A surface that mixes charged side chains, aromatic rings and exposed backbone sets a binder a delicate chemical problem: it must cover the nonpolar patches while compensating each polar group it takes away from water. The RlpA-like protein double-psi beta-barrel domain-containing protein of Allacma fusca presents such a site, approached here by a 71-residue minibinder. All structures and binding outcomes are computed, not measured.

Target sequence: MAGYQTLLVLSLCFMAGSQAAKCVYYGSPSETGEQTATGESFNPMGMTTAALPYLPFGTMLQVTNQRTGGSIVVRVNDRFGAPPSEDTLDLTYGAFGALANHDDGVFPCTYTIMN

Starting binder: MRIISVNVYEEDGRLHALVRVRGGRLRSDDEDVEVLPGARPDRTLVFIYPNFESREEARRVAEEIVRRLAQ

Predicted complex (target, then binder):
């Protein structure tokens, strides 16, 4: 009995959803001194992102580029000025560059909440 | 209003454009154009969704659209 329940819990956690999104970026390497929505200093080379409000500040996301399978972890620390029409992550310049060429401008991504 | 970048990307076999803009107040009623205020107060993302025939056309037309929106 306990073995079955343990396996079900692990399966549900593994199947806890990945979400399809657009991944874009903001900032440039020379942008400093501005604050994110959390009030922390904006680091354009950090591993953070702006996201929709249903993702609380501090949420850790594993973000995967759907075209390459490359993956990083980012922390939600910022917001859009208005809600996008599709689920969208506005990655820092550096976080985006870890997954794609900046000349791409946008790529299809998925993310999972890591907590 | 200042264009920061113009990027051409492919989605579902279609060529689209994304224009990053600093400053200005951009609005559009065109169903093929989405104006999205980004994470910075003076930064705007403009998605332009018609299927373009080439990357050169996409860059040129997207830039024209955004400059007209800024008028």
């Amino acid at each position: 009995m306990a073995g079955y329940q343990t396996l079900l819990v692990l399966s549900l956690c593994f199947m806890a959803g990945s979400q399809a999104a657009k991944c874009v970026y903001y900032g440039s390497p020379s942008e400093t001194g501005e604050q994110t929505a959390t009030g922390e200093s904006f680091n354009p080379m950090g591993m953070t992102t702006a996201a929709l409000p249903y993702l609380p500040f501090g949420t850790m996301l594993q973000v995967t580029n759907q075209r390459t399978g490359g993956s990083i972890v980012v922390r939600v620390n910022d917001r859009f000025g208005a809600p996008p029409s599709e689920d969208t992550l506005d990655l820092t310049y550096g976080a985006f560059g870890a997954l794609a060429n900046h000349d791409d401008g946008v790529f299809p991504c998925t993310y999972t909440i890591m907590n | 209003m200042r264009i920061i970048s113009v990027n051409v990307y492919e989605e579902d076999g279609r060529l689209h454009a994304l224009v990053r803009v600093r400053g200005g107040r951009l609005r559009s009623d065109d169903e093929d154009v989405e104006v999205l205020p980004g994470a910075r107060p003076d930064r705007t993302l403009v998605f332009i969704y018609p299927n373009f025939e080439s990357r050169e056309e996409a860059r040129r037309v997207a830039e024209e659209i955004v400059r007209r929106l800024a008028q």

Each mutant is made from the running best, initially the starting binder. Residues belong to the binder unless identified as the target's.

## Mutant 1: N7R+L36I+D42G

N7 hydrogen-bonds to the backbone of target D103, L36 rests on target F80 and P84, and D42 has no lasting contact. Against the running best, this mutant likely loses on predicted binding and is dropped.

R7 forms a salt bridge with target D103, but I36 leaves target F80, and the hydrogen bonds from R20 to target G105 and from A39 to target D90 disappear. The new ion pair may not repay these losses.

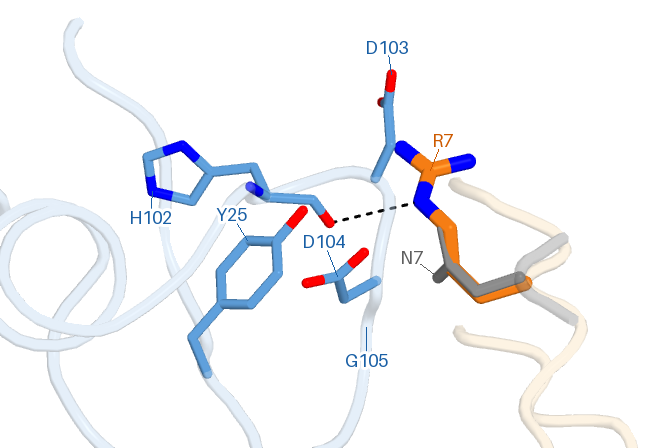
N7R beside target Y25 and H102 to G105, with the old side chain gray, the new one orange and target residues blue. Here and below, any dashes link polar atoms that lie close in one sampled model; the discussion ignores those that don't recur across predictions.

## Mutant 2: E10S+R20T+E34R

On three separate strands, the backbone of E10 bonds to target R67, R20 to the backbone of target Y25 and G105, and E34 to target S85. The predicted interaction suffers greatly.

No reliable bound arrangement emerges. Threonine probably cannot match arginine's reach, though the charge reversal at position 34 could matter as much.

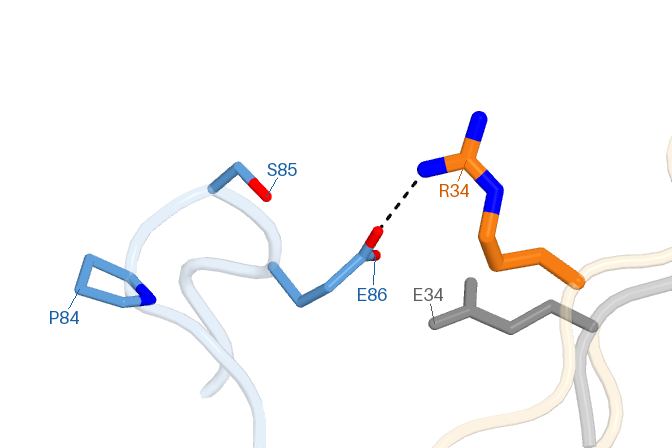
E34R beside target P84, S85 and E86.

## Mutant 3: S28T+V35I+L36I

Neither loop residue S28 nor V35, in the third strand, touches the target steadily, while L36 covers target F80 and P84. This form is predicted to perform better than the running best, and all three mutations are carried forward.

I36 keeps both partners and R40 gains contact with target F42, although A39 loses its bond to target D90 and F47 leaves target V24. The contacts offer no clear explanation; beta-branched isoleucine may help hold the strand extended.

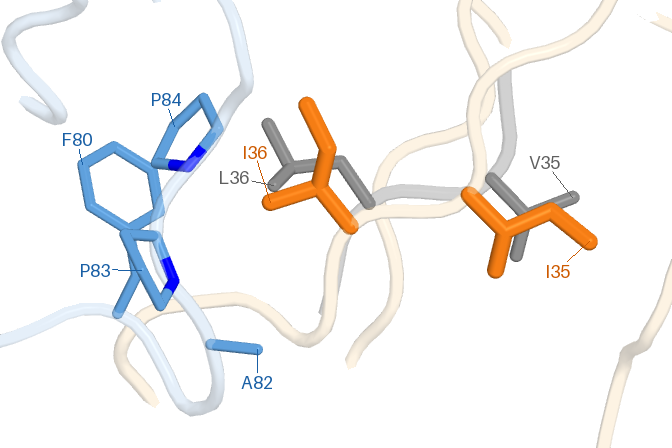
L36I and V35I with target F80, A82, P83 and P84.

## Mutant 4: E11D+P37F+P41Y

E11 lies near the like-charged target E86. P37 ends the third strand against target G81 and A82, and loop residue P41 grazes target E34. Per the model, the combination probably impairs recognition.

F37 preserves proline's contacts, including a backbone hydrogen bond to target G81, and binder E34 gains a salt bridge to target K22. The cost is not evident in the contacts and may lie in losing two rigid prolines.

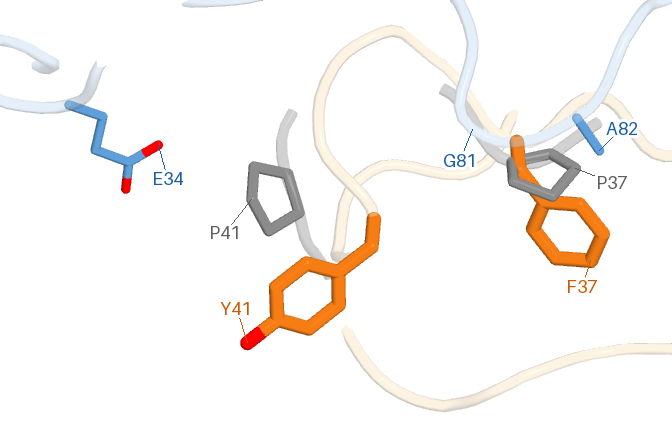
P37F and P41Y with target E34, G81 and A82.

## Mutant 5: I36L+P37H

I36 sits on target F80 and P84, and P37 on target G81 and A82. The computed verdict is weakened binding relative to the running best.

Both replacements keep those partners, but binder E34 loses its bond to the backbone of target S85. Isoleucine and proline may position this strand better than their more flexible substitutes.

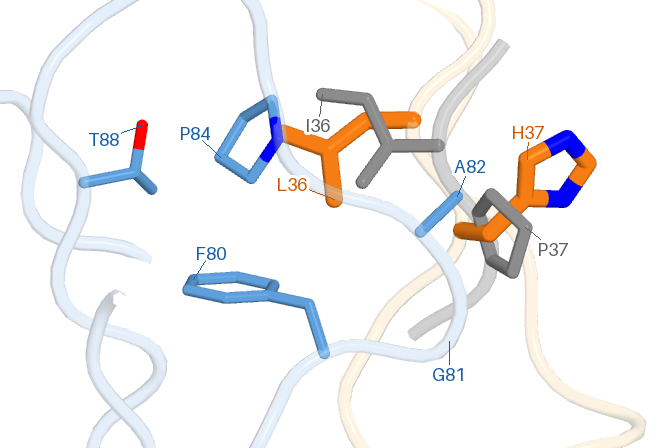
P37H and I36L with target F80, G81, A82, P84 and T88.

## Mutant 6: Y9R+I36Y+F47I

Y9, in the first strand, touches target K22 and V106, I36 meets target F80 and P84, and F47, in the fourth strand, leans on target K22. With these mutations, the binder's modelled hold loosens sharply.

The complex cannot be placed with confidence. Plausibly, arginine repels the target lysine just as two aromatic neighbours vanish, and tyrosine crowds position 36.

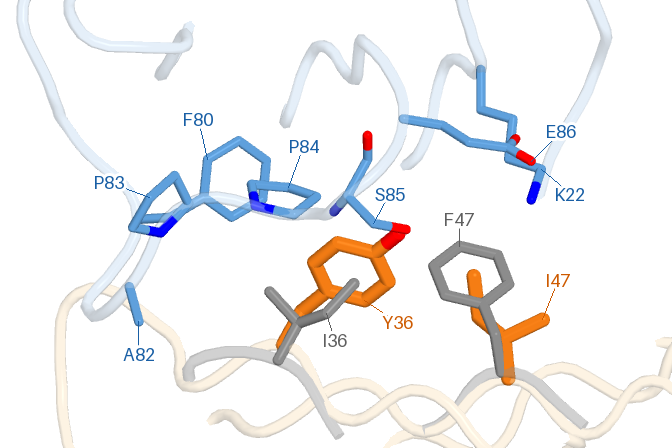
I36Y and F47I, superposed on the earlier pose, near target K22, F80 and P84.

## Mutant 7: N7Y+L18R+Y49L

N7 engages target D103 to G105, second-strand L18 covers target V24 and V106, and loop residue Y49 hydrogen-bonds to target K22. Against the running best, the mutant likely loses heavily on predicted binding.

Its docking is uncertain. A charge facing two valines should be costly, and leucine cannot replace tyrosine's hydrogen bond.

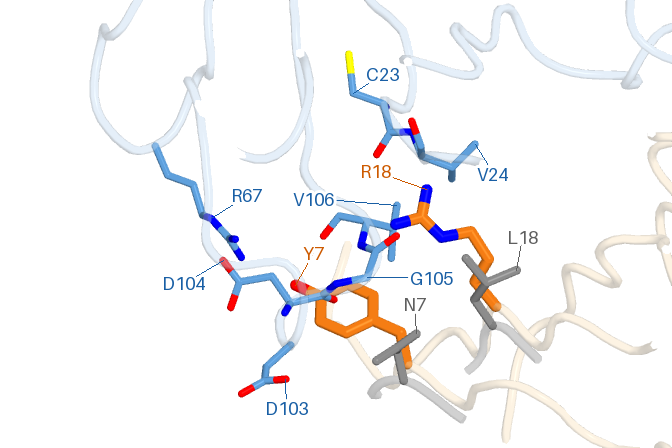
N7Y and L18R, superposed on the earlier pose, near target V24, R67 and D103 to V106.

## Mutant 8: L18M+P37T

L18 spans target V24 and V106, while P37 adjoins target G81 and A82. The computed interaction with this variant suffers badly.

M18 retains only target V106, with L45 now meeting target V24. T37 adds a backbone hydrogen bond to target A82, yet this apparently cannot offset giving up leucine's shape, proline's rigidity or both.

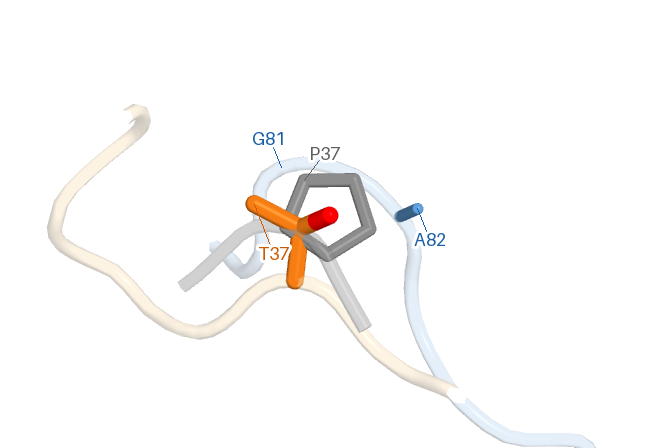
P37T with target G81 and A82.

## Mutant 9: P50R+E53P

P50 and E53 are loop residues with no persistent target partner. In the prediction, this form outperforms the running best and takes its place.

Neither new residue makes steady contact, so the interface does not explain the gain. Altered loop conformation or a more positive charge near an acidic site might contribute.

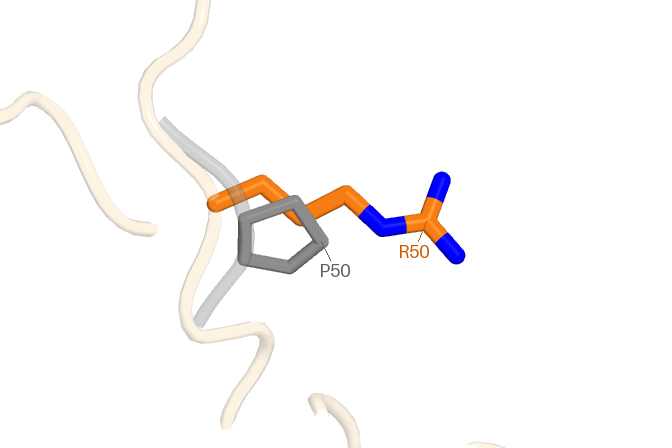
P50R, with no target residue near enough to be drawn.

## Mutant 10: I36F+A39R+R40D

I36 contacts target F80 and P84, and loop residues A39 and R40 both lie against target Y26. The model suggests severely impaired recognition.

It finds no dependable binding mode. Larger side chains at 36 and 39 may not fit, and D40 brings negative charge toward an acidic part of the target.

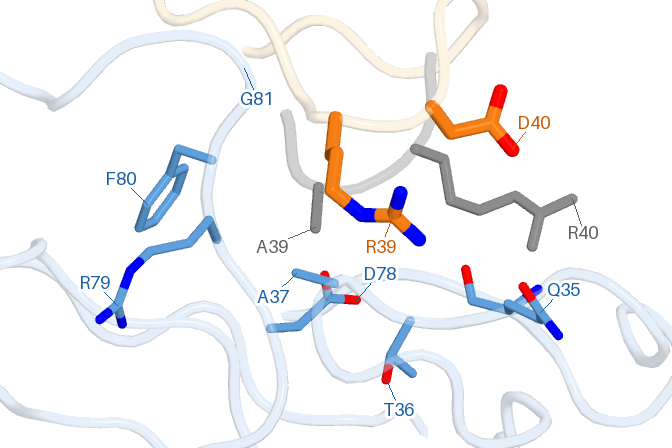
A39R and R40D, superposed on the earlier pose, with target Q35 to A37 and D78 to G81.

## Mutant 11: R20N+A39F

R20 bonds to the backbone of target Y25 and G105, and A39 nestles against target Y26. Predicted binding is much weaker than for the running best.

The bound geometry is unresolved. Asparagine is probably too short for arginine's role, and a phenyl ring may overfill the space of a methyl group.

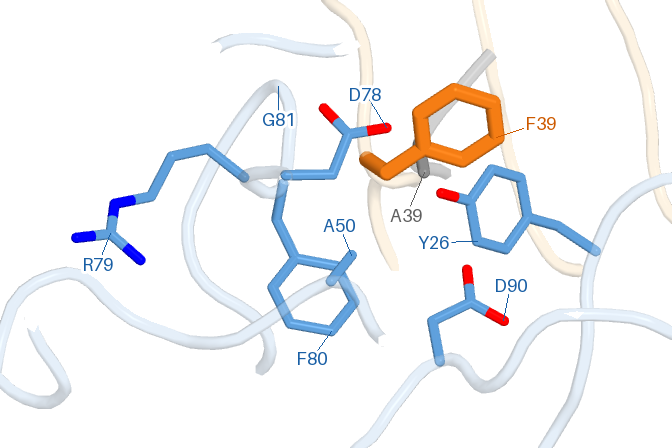
A39F among target Y26, A50, D78 to G81 and D90.

## Mutant 12: N7E+Y9F+E34Q

N7 bonds to the backbone of target D103, Y9 touches target K22 and V106, and E34 bonds to both backbone and side chain of target S85. The binder's predicted hold loosens greatly.

E7 loses its hydrogen bond, F9 leaves target K22, and Q34 keeps only the side-chain bond. Placing a carboxylate beside target D103 and D104 is a likely part of the penalty.

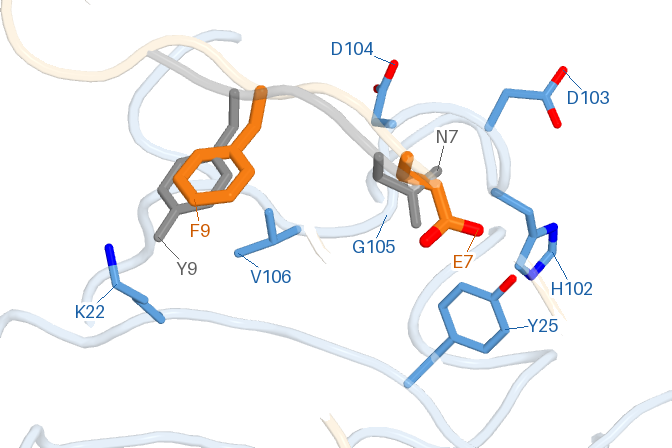
N7E and Y9F with target K22, Y25 and H102 to V106.

## Mutant 13: N7S+L18I+R40N

N7 lies along target D103 to G105, L18 on target V24 and V106, and R40 on target Y26. This mutant likely trails the running best by a wide margin in computed binding.

S7 hardly reaches the target, I18 trades target V24 for G105, and N40 hydrogen-bonds to target E34. Both 39 and 40 leave target Y26, and new polar contacts seem unable to compensate for the lost packing.

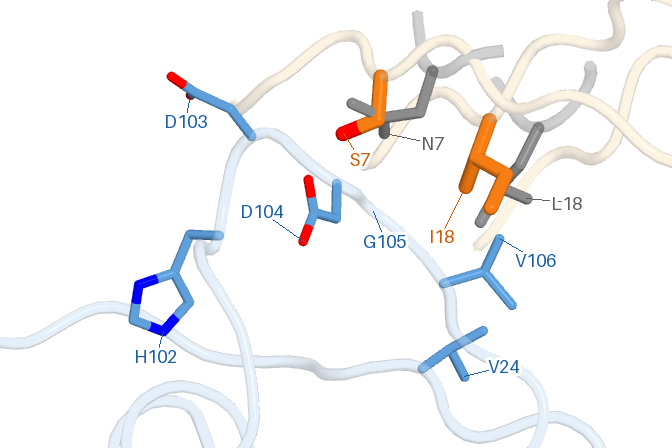
N7S and L18I with target V24 and H102 to V106.

## Mutant 14: L45D+Y49I

L45, in the fourth strand, only brushes target V24 and F80, while Y49 bonds to target K22. The modelled interaction suffers severely.

Neither replacement holds a target contact, and L18 slips off target V24. The missing hydrogen bond may matter, as may introducing charge beside a nonpolar patch.

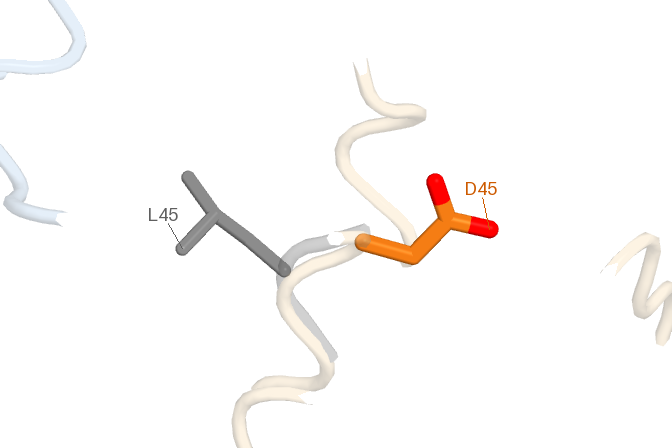
L45D, with the old binder superposed on the new pose and no target residue near enough to be drawn.

## Mutant 15: E10W+L18I+F47D

The backbone of E10 bonds to target R67, L18 covers target V24 and V106, and F47 flanks target K22. This form is expected to perform far worse than the running best.

D47 makes a salt bridge with target K22, but W10 and I18 merely skim their partners. An exposed ion pair is probably a poor exchange for close nonpolar packing.

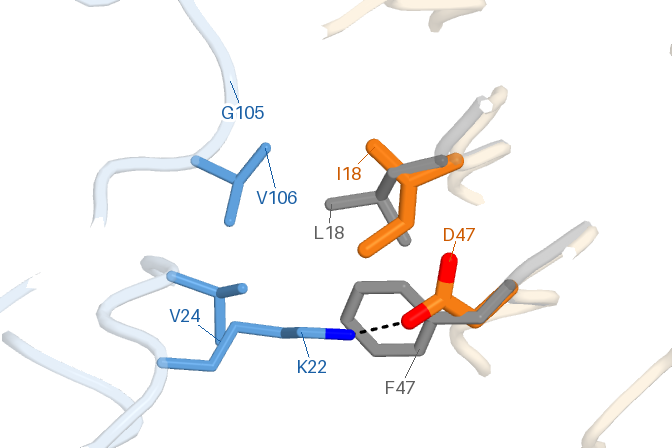
L18I and F47D with target K22, V24, G105 and V106.

## Mutant 16: E10D+G38N+L45R

E10 and loop residue G38 bond through their backbones to target R67 and G81 respectively, and L45 grazes target V24 and F80. Per the model, recognition is probably greatly impaired.

No trustworthy complex results. Glycine may permit an approach that asparagine hinders, and position 45 again puts a charge near nonpolar groups.

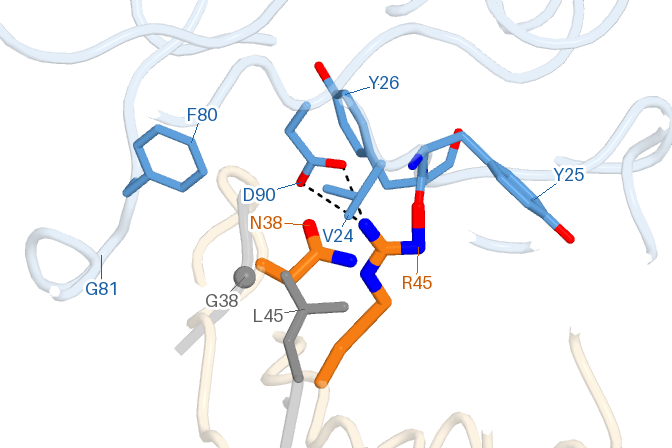
L45R and G38N with target V24 to Y26, F80, G81 and D90.

## Mutant 17: N7H+D42G+R43D

N7 bonds to the backbone of target D103, D42 has no stable partner, and fourth-strand R43 pairs with target E31. Predicted binding improves, making this the running best.

H7 rests on target Y25 and hydrogen-bonds both to it and to the backbone of target H102. R20 leaves target G105, meets target Y26 and forms a salt bridge with target D90, while D43 makes no steady contact. Histidine's polar ring plausibly helps by packing and bonding at once, but no mutant isolates its effect.

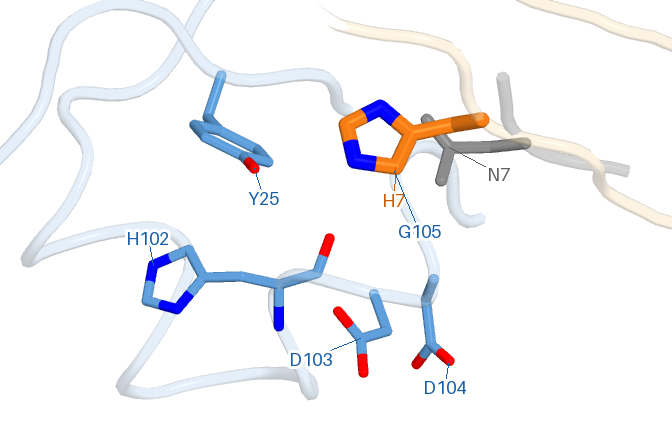
N7H with target Y25 and H102 to G105.

## Mutant 18: R20L+E34Y+F47Y

R20 now engages target Y25, Y26 and D90, E34 bonds to target S85, and F47 touches target K22. With these mutations, the computed hold loosens drastically.

The binder has no convincing placement. Leucine can supply neither arginine's hydrogen bond nor its salt bridge, although the tyrosines may share the blame.

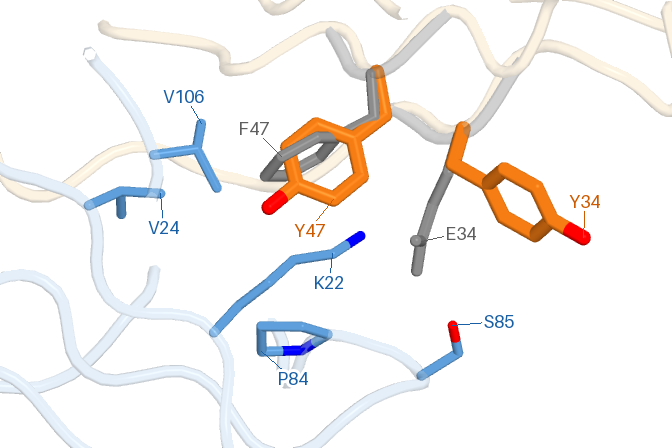
F47Y and E34Y, superposed on the earlier pose, with target K22, V24, P84, S85 and V106.

## What the target asks of a binder

The overall best is mutant 17, carrying N7H+S28T+V35I+L36I+D42G+R43D+P50R+E53P. Its interface is confidently modelled, and its predicted binding is far better than that of the start.

Final binder: MRIISVHVYEEDGRLHALVRVRGGRLRTDDEDVEIIPGARPGDTLVFIYRNFPSREEARRVAEEIVRRLAQ

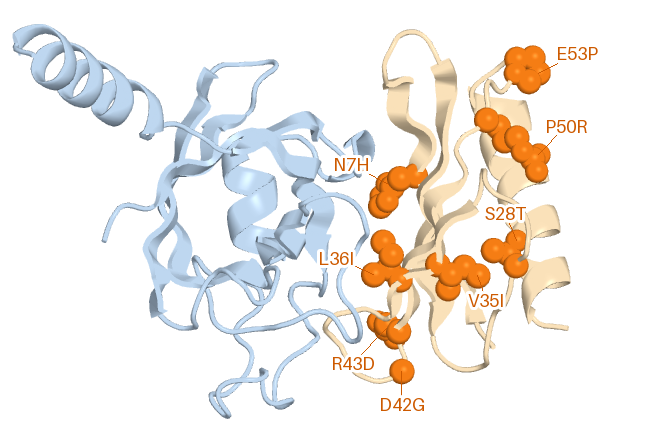
The final complex, with the target pale blue, the binder pale orange and side chains that differ from the start as orange spheres.

The predictions favor polar anchors around a nonpolar centre. Histidine at 7 reaches target Y25 and H102, arginine at 20 links target Y25, Y26 and D90, and glutamate at 34 holds target S85. Leucine at 18 covers target V24 and V106, supported by aromatic Y9 on target V106 and by F47 and Y49 at target K22.

They also favor a compact stretch of I36, P37, G38 and A39, which meets target P84, G81 and Y26, followed by R40 pairing with target E31 and E34. Loop changes away from the interface, as at 50 and 53, can help too.

The models disfavor mutants that shorten R20, replace L18 or P37, add bulk at 36, 38 or 39, put an acid at 7 or 40, or place a charge at 45. Because the mutations came in groups, each of these cautions is an inference. More generally, a new salt bridge or hydrogen bond does not ensure better predicted binding when existing fit is sacrificed to make it.